# Mutations in a minibinder designed against CheW

The target was the purine-binding chemotaxis protein CheW from Sphingorhabdus.

Target sequence: MSNKLYLMADLAGSRVAIDSRHVESIVHLPDVVPVPMCDPSIAGIFALRSRVLTLIDTQFLITGVQQPAHKGTLAVVTEIAGHQYGLLVDKVHDVVPIAIAQAESNILPPTAWNRYVDQVAAHQGELVMILKTEALVSGQPALAA

Starting binder sequence: PSFEEIYEEFKRKVLEYKKKYLRLLKETGDGAYVQMMVRSVNNLIFETEKKYGLSEKEAEKLIKFAIEQIEEVIKQ

Predicted starting complex, target first:
């Protein structure tokens, strides 16, 4: 039985798993430029190598309560459909294989998580929420042509 | 072209984006235009770096200018 690899993390007080294929890197943020006139889920922008990236306040998406983001704050850099984003996380753990079985499909995430969780899976006797990574960034405006 | 020529042309293009999106932001009050500016400028940085094979230090100079201009839009 083949297993997919996931980055285990803590987010808004819960254990989550992020598809490692979407993970570009894990960073402690440089200076973050706030953008208060934008959607409240946008914590700011930051520079990484040759890119200026949008930083997503994942806690706000889940709980409606913004969290601070500044130099040194932990973020997971993801790539979705050719665009890179920073995702705020509380903590990161190891990259682990998780057997994606349907046995846990009758366990629903809390309602606040519904839009962002693909399914609940078991790992080492614990239930872990498998994130829909693309759903976390879906509110970003499209570029004009 | 020299890096200085590349940088001057880059700055000119960033300022064109700044003018466009600041006008749209003022007309609409919609913060999405800040995000559109950020995406446009990020694409410009990437394409400029790729086209001319810029070093890490040269790319940092582009990024610094871009962020300064984005900050000026935010302050408006």

All structures and mutation effects were inferred from computational predictions, not measured.

## Ala59→Ile and Glu71→Asp

Computed binding went down when the starting design, the initial baseline, received Ala59→Ile and Glu71→Asp. On binder helix 3, Ala59 had grazed target Ser50, and Glu71 had rested against target Val33. The mutant could not be placed reliably, so neither the added bulk at 59 nor the shorter side chain at 71 could be singled out.

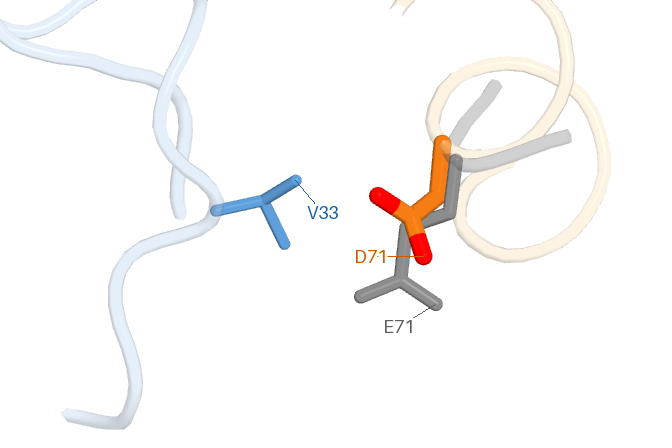
Glu71→Asp beside target Val33, with the old side chain in gray, the new one in orange and the target residue in blue. Here and below, any dashes link polar atoms that lie close in one sampled model; the text counts only contacts that most of the models share.

## Glu71→Val

Glu71→Val alone gave lower predicted affinity than the starting design. No dependable binding mode emerged. Valine may have been too short to replace the glutamate's contact with target Val33 in this background.

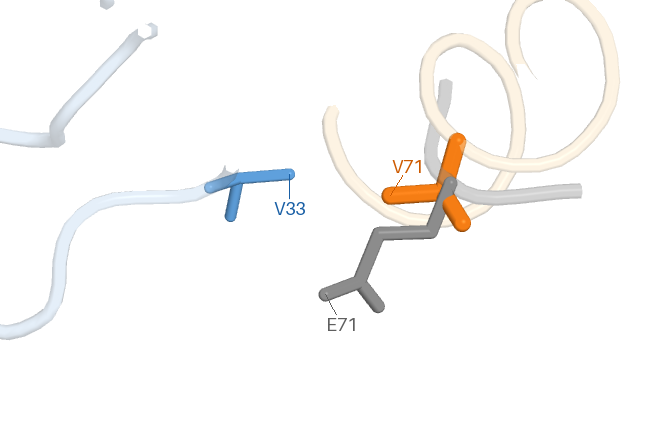
Glu71→Val with target Val33.

## Gln35→Ser

Gln35→Ser, in binder helix 2, was computed to be unfavorable. The glutamine had lain against target Cys38, Ile42 and Pro141 and hydrogen-bonded to target Gln140. The mutant's placement was uncertain, but a small, polar serine probably could not cover this largely nonpolar patch.

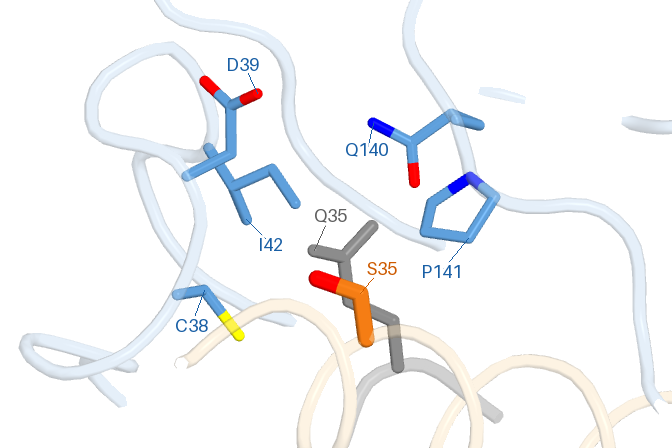
Gln35→Ser among target Cys38, Ile42, Gln140 and Pro141.

## Arg39→Lys

Arg39→Lys was predicted to be harmless, but offered no gain and was not kept. From helix 2, lysine preserved the arginine's hydrogen bond to the backbone of target Pro141 and its contact with target Leu143, while losing the hydrogen bond to target Tyr85. Another long, positively charged donor apparently sufficed.

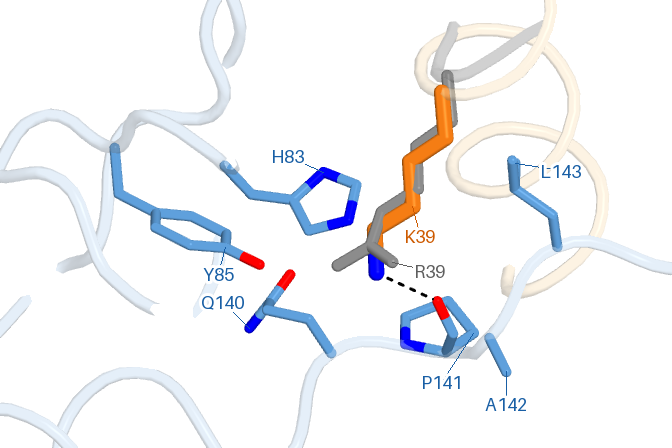
Arg39→Lys near target Tyr85, Pro141 and Leu143.

## Gly31→Leu

The predicted effect of Gly31→Leu was negative. Gly31, in binder helix 2, had lightly brushed target Met37 and Cys38. There may have been no room for a leucine so near that loop, although the mutant yielded no trustworthy complex in which to check this.

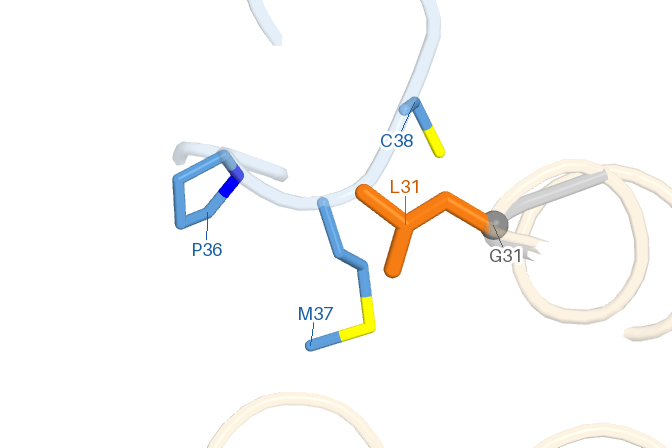
Gly31→Leu laid onto the earlier design's pose, beside target Pro36, Met37 and Cys38.

## Gln35→Leu and Ile67→Tyr

Together, Gln35→Leu and Ile67→Tyr gave far higher predicted affinity, and this mutant became the baseline. Leu35 kept the contacts with target Cys38 and Ile42, met Ala142 in place of Pro141, and gave up the hydrogen bond to Gln140. On helix 3, Ile67 had only skimmed target Val33, Ala47 and Val52, whereas Tyr67 lay across the target's strand residues Ile45, Phe46, Ala47 and Val52.

The binder also shifted. Its Gly31 formed a backbone-to-backbone hydrogen bond with target Met37, and its Val34 and Val38 reached target Val35 and Val52, respectively. Binder Leu25 and Val34 left target Met37, and binder Ala32 left target Pro141. Fuller burial of nonpolar surface plausibly explained the gain, but the credit could not be divided between the mutations.

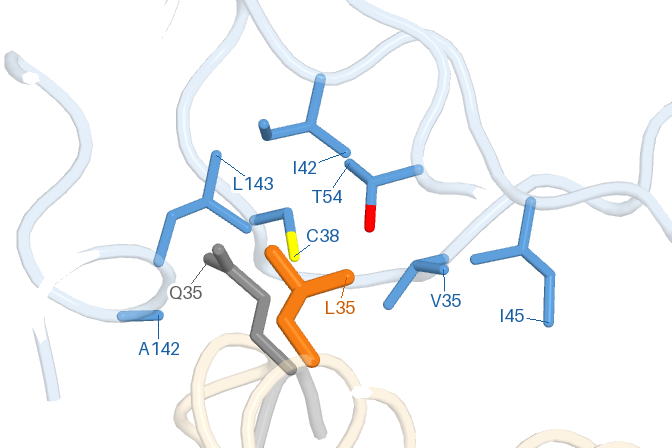
Gln35→Leu among target Val35, Cys38, Ile42, Ile45 and Ala142.

## Arg39→Phe

Arg39→Phe was predicted to be harmful. In the new baseline, the arginine had leaned on target His83 and hydrogen-bonded both to it and to the backbone of target Leu143 and Ala145. Phenylalanine touched target His83 and Ala142, and binder Leu35 picked up target Pro141, but this packing apparently did not make up for the lost hydrogen bonds.

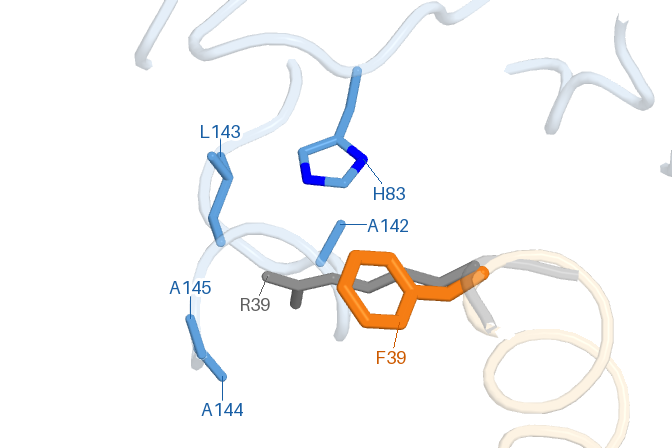
Arg39→Phe near target His83, Ala142, Leu143 and Ala145.

## Phe46→Ser

With Phe46→Ser in binder helix 2, computed binding went up, and the mutation was carried forward. The phenylalanine had rested against target Arg51, whereas serine hydrogen-bonded to it. A small hydroxyl-bearing side chain may have suited this charged neighbor better than a bulky ring.

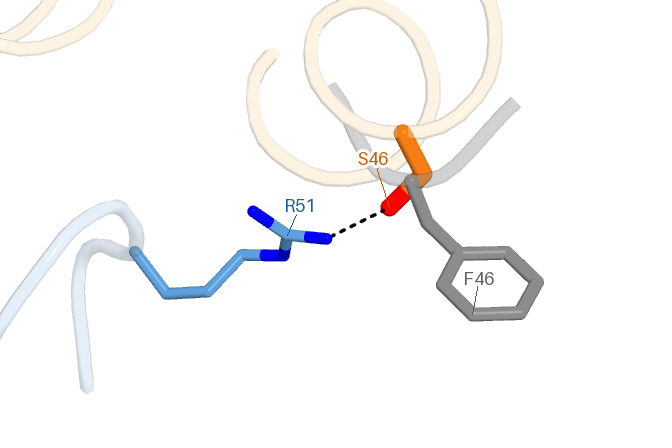
Binder Phe46→Ser with target Arg51.

## Val38→Met

Predicted affinity was far lower after Val38→Met. The valine, on helix 2, had sat against target Ile45 and Val52. Methionine kept both and reached target Leu53, while binder Ala32 and Leu35 gained contact with target Pro141. The contacts alone did not explain the loss; possibly the longer, flexible chain fitted poorly in a space suited to valine.

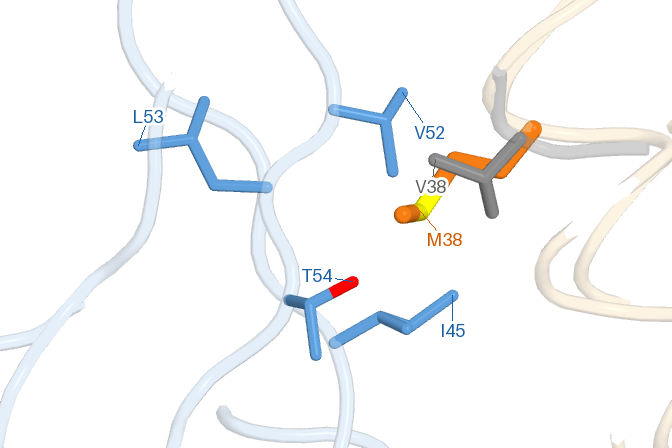
Val38→Met among target Ile45, Val52, Leu53 and Thr54.

## Val34→Leu and Arg39→Tyr

The combination of Val34→Leu and Arg39→Tyr, both in helix 2, was computed to be strongly unfavorable. Leu34 touched target Val35 as valine had. Tyr39 met only target Ala142, losing the arginine's packing and its hydrogen bonds to target His83 and the Leu143 backbone. Binder Val38 and Tyr67 also parted from target Ile45, and binder Met36 from target Ala142, although binder Leu35 gained target Pro141. The lost hydrogen bonds echoed Arg39→Phe, but the larger Leu34 may have contributed too.

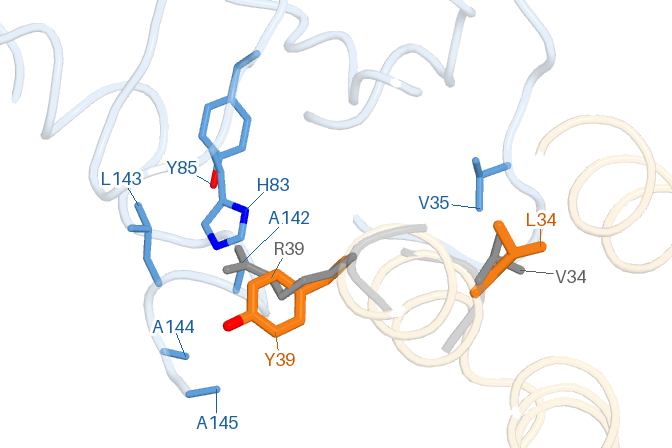
Arg39→Tyr and Val34→Leu with target Val35, His83, Ala142 and Leu143.

## Asn42→Ile

Computed binding went down sharply with Asn42→Ile. From helix 2, the asparagine had contacted target Arg51 and hydrogen-bonded to the backbone of target Val52. The mutant had no well-defined position on the target. Isoleucine's side chain cannot make that bond, so it probably removed an anchor to the target strand.

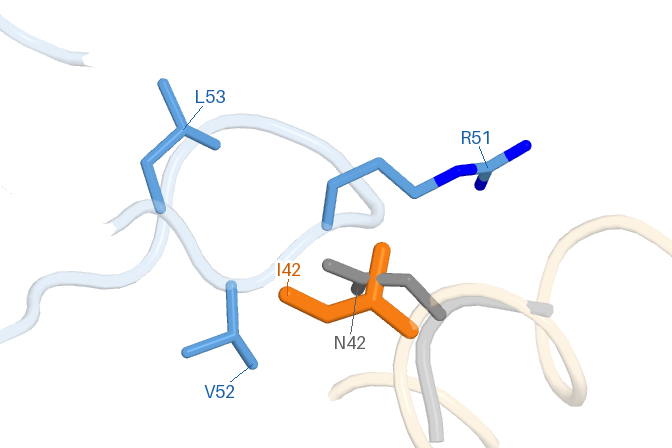
Asn42→Ile laid onto the earlier design's pose, beside target Arg51, Val52 and Leu53.

## Glu71→Val on the updated baseline

Glu71→Val, now made alongside Leu35, Ser46 and Tyr67, was predicted to be helpful and joined the baseline. Valine only grazed target Val33, against which glutamate had packed. Elsewhere, binder Glu60 gained a salt bridge with target Arg49, and target Ile45 was contacted by binder Ile70 instead of Val38. The benefit may therefore have come from helix 3 settling differently. The same mutation had been unfavorable in the starting design, so its effect depended on the surrounding sequence.

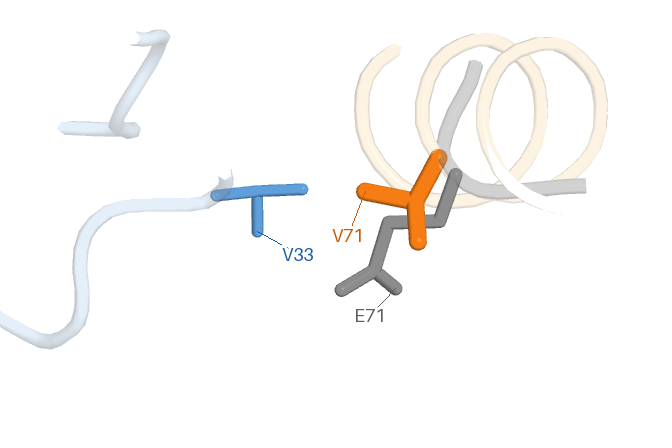
Glu71→Val next to target Val33.

## Leu35→Met

Leu35→Met had a negative predicted effect. Both side chains touched target Cys38 and Ile42, but methionine reached target Val35 and Ile45 while giving up Pro141. Leucine's branched shape may have fitted better between the target's loops; nonpolar character alone did not seem sufficient.

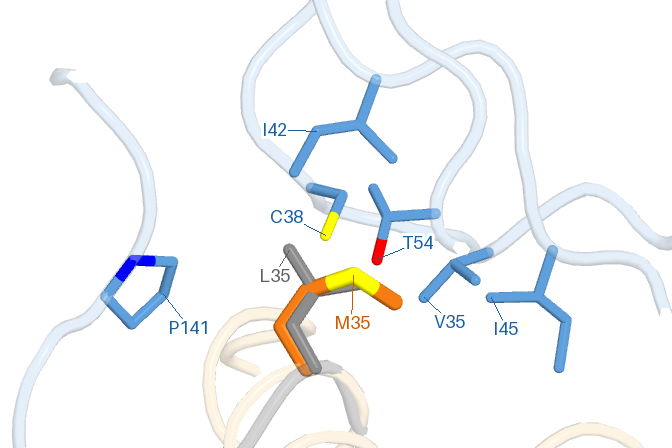
Leu35→Met among target Val35, Cys38, Ile42, Ile45 and Pro141.

## Tyr33→Asn

Tyr33→Asn left predicted affinity about the same and was not adopted. Neither side chain at this helix 2 position made a persistent contact with the target, which probably explained the tolerance.

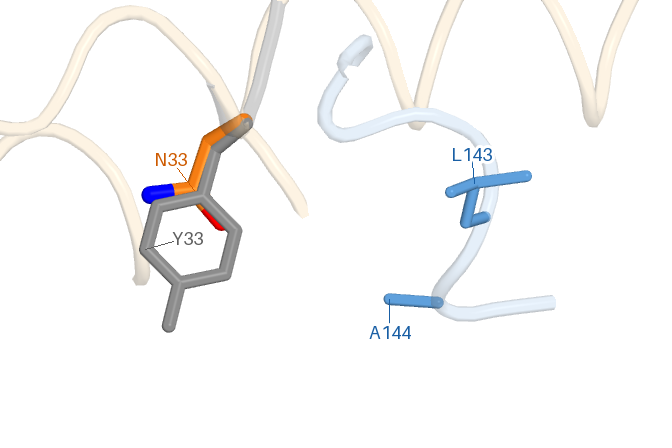
Tyr33→Asn with target Leu143 and Ala144.

## Tyr67→Phe

Tyr67→Phe was computed to be roughly neutral, and the baseline kept tyrosine. Phenylalanine covered target Ile45, Phe46, Ala47 and Val52 as before and added Val33. Binder Val71 also closed on target Val33, and binder Arg39 hydrogen-bonded to the backbone of target Ala142. The tyrosine hydroxyl thus appeared dispensable.

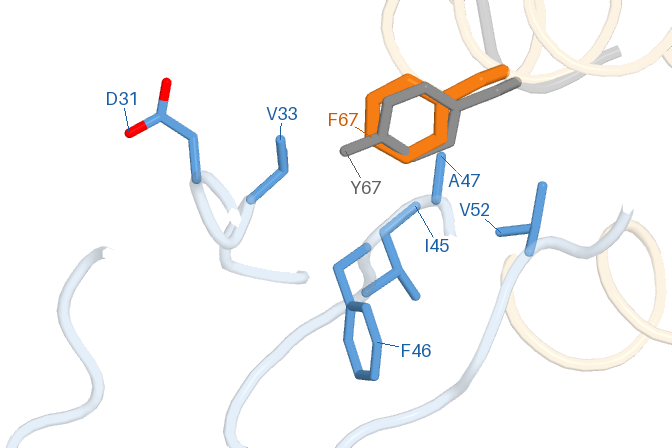
Tyr67→Phe among target Val33, Ile45, Phe46, Ala47 and Val52.

## Tyr67→Arg

Tyr67→Arg was predicted to be very harmful. Arginine retained contact with target Ala47 but lost Ile45, Phe46 and Val52. A flexible, charged side chain was probably a poor substitute for an aromatic ring on this nonpolar surface.

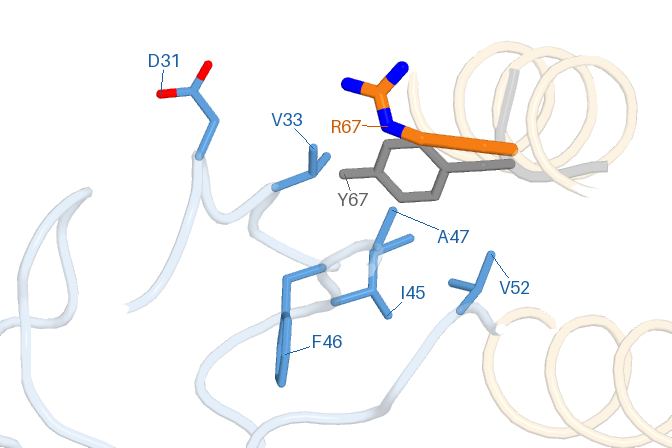
Tyr67→Arg among target Asp31, Ile45, Phe46, Ala47 and Val52.

## The final design and what CheW favored

The best design carried Gln35→Leu, Phe46→Ser, Ile67→Tyr and Glu71→Val. Its predicted affinity was far higher than that of the starting design, and its interface was modelled with confidence.

Final binder sequence: PSFEEIYEEFKRKVLEYKKKYLRLLKETGDGAYVLMMVRSVNNLISETEKKYGLSEKEAEKLIKFAYEQIVEVIKQ

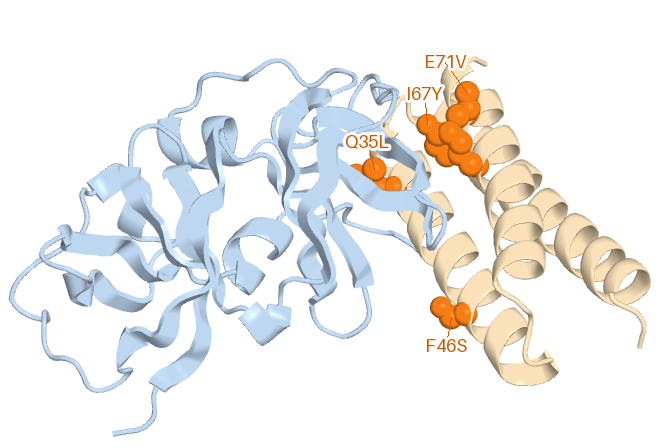
The whole final complex, with the target in pale blue, the binder in pale orange and the side chains that differ from the start as orange spheres.

The predictions favored a nonpolar center built from binder helices 2 and 3. It comprised leucine at 35 against target Cys38, Ile42 and Pro141, a compact valine at 38 against target Val52, and an aromatic ring at 67, either tyrosine or phenylalanine, over target Ile45, Phe46, Ala47 and Val52. Glycine at 31 appeared to allow a close backbone approach to target Met37.

Around that center, they favored polar side chains: a long, positive hydrogen-bond donor at 39 near target His83 and Tyr85, asparagine at 42 for the backbone of target Val52, and serine at 46 for target Arg51. Binder Glu49 and Glu60 formed salt bridges with target Arg51 and Arg49, respectively, but were never varied. Valine at 71 was favored only once the other retained mutations were present.

The predictions argued against leucine at 31, serine or methionine at 35, methionine at 38, aromatic rings at 39, isoleucine at 42 and arginine at 67. As both methionine mutants showed, touching more of the target did not by itself raise computed binding.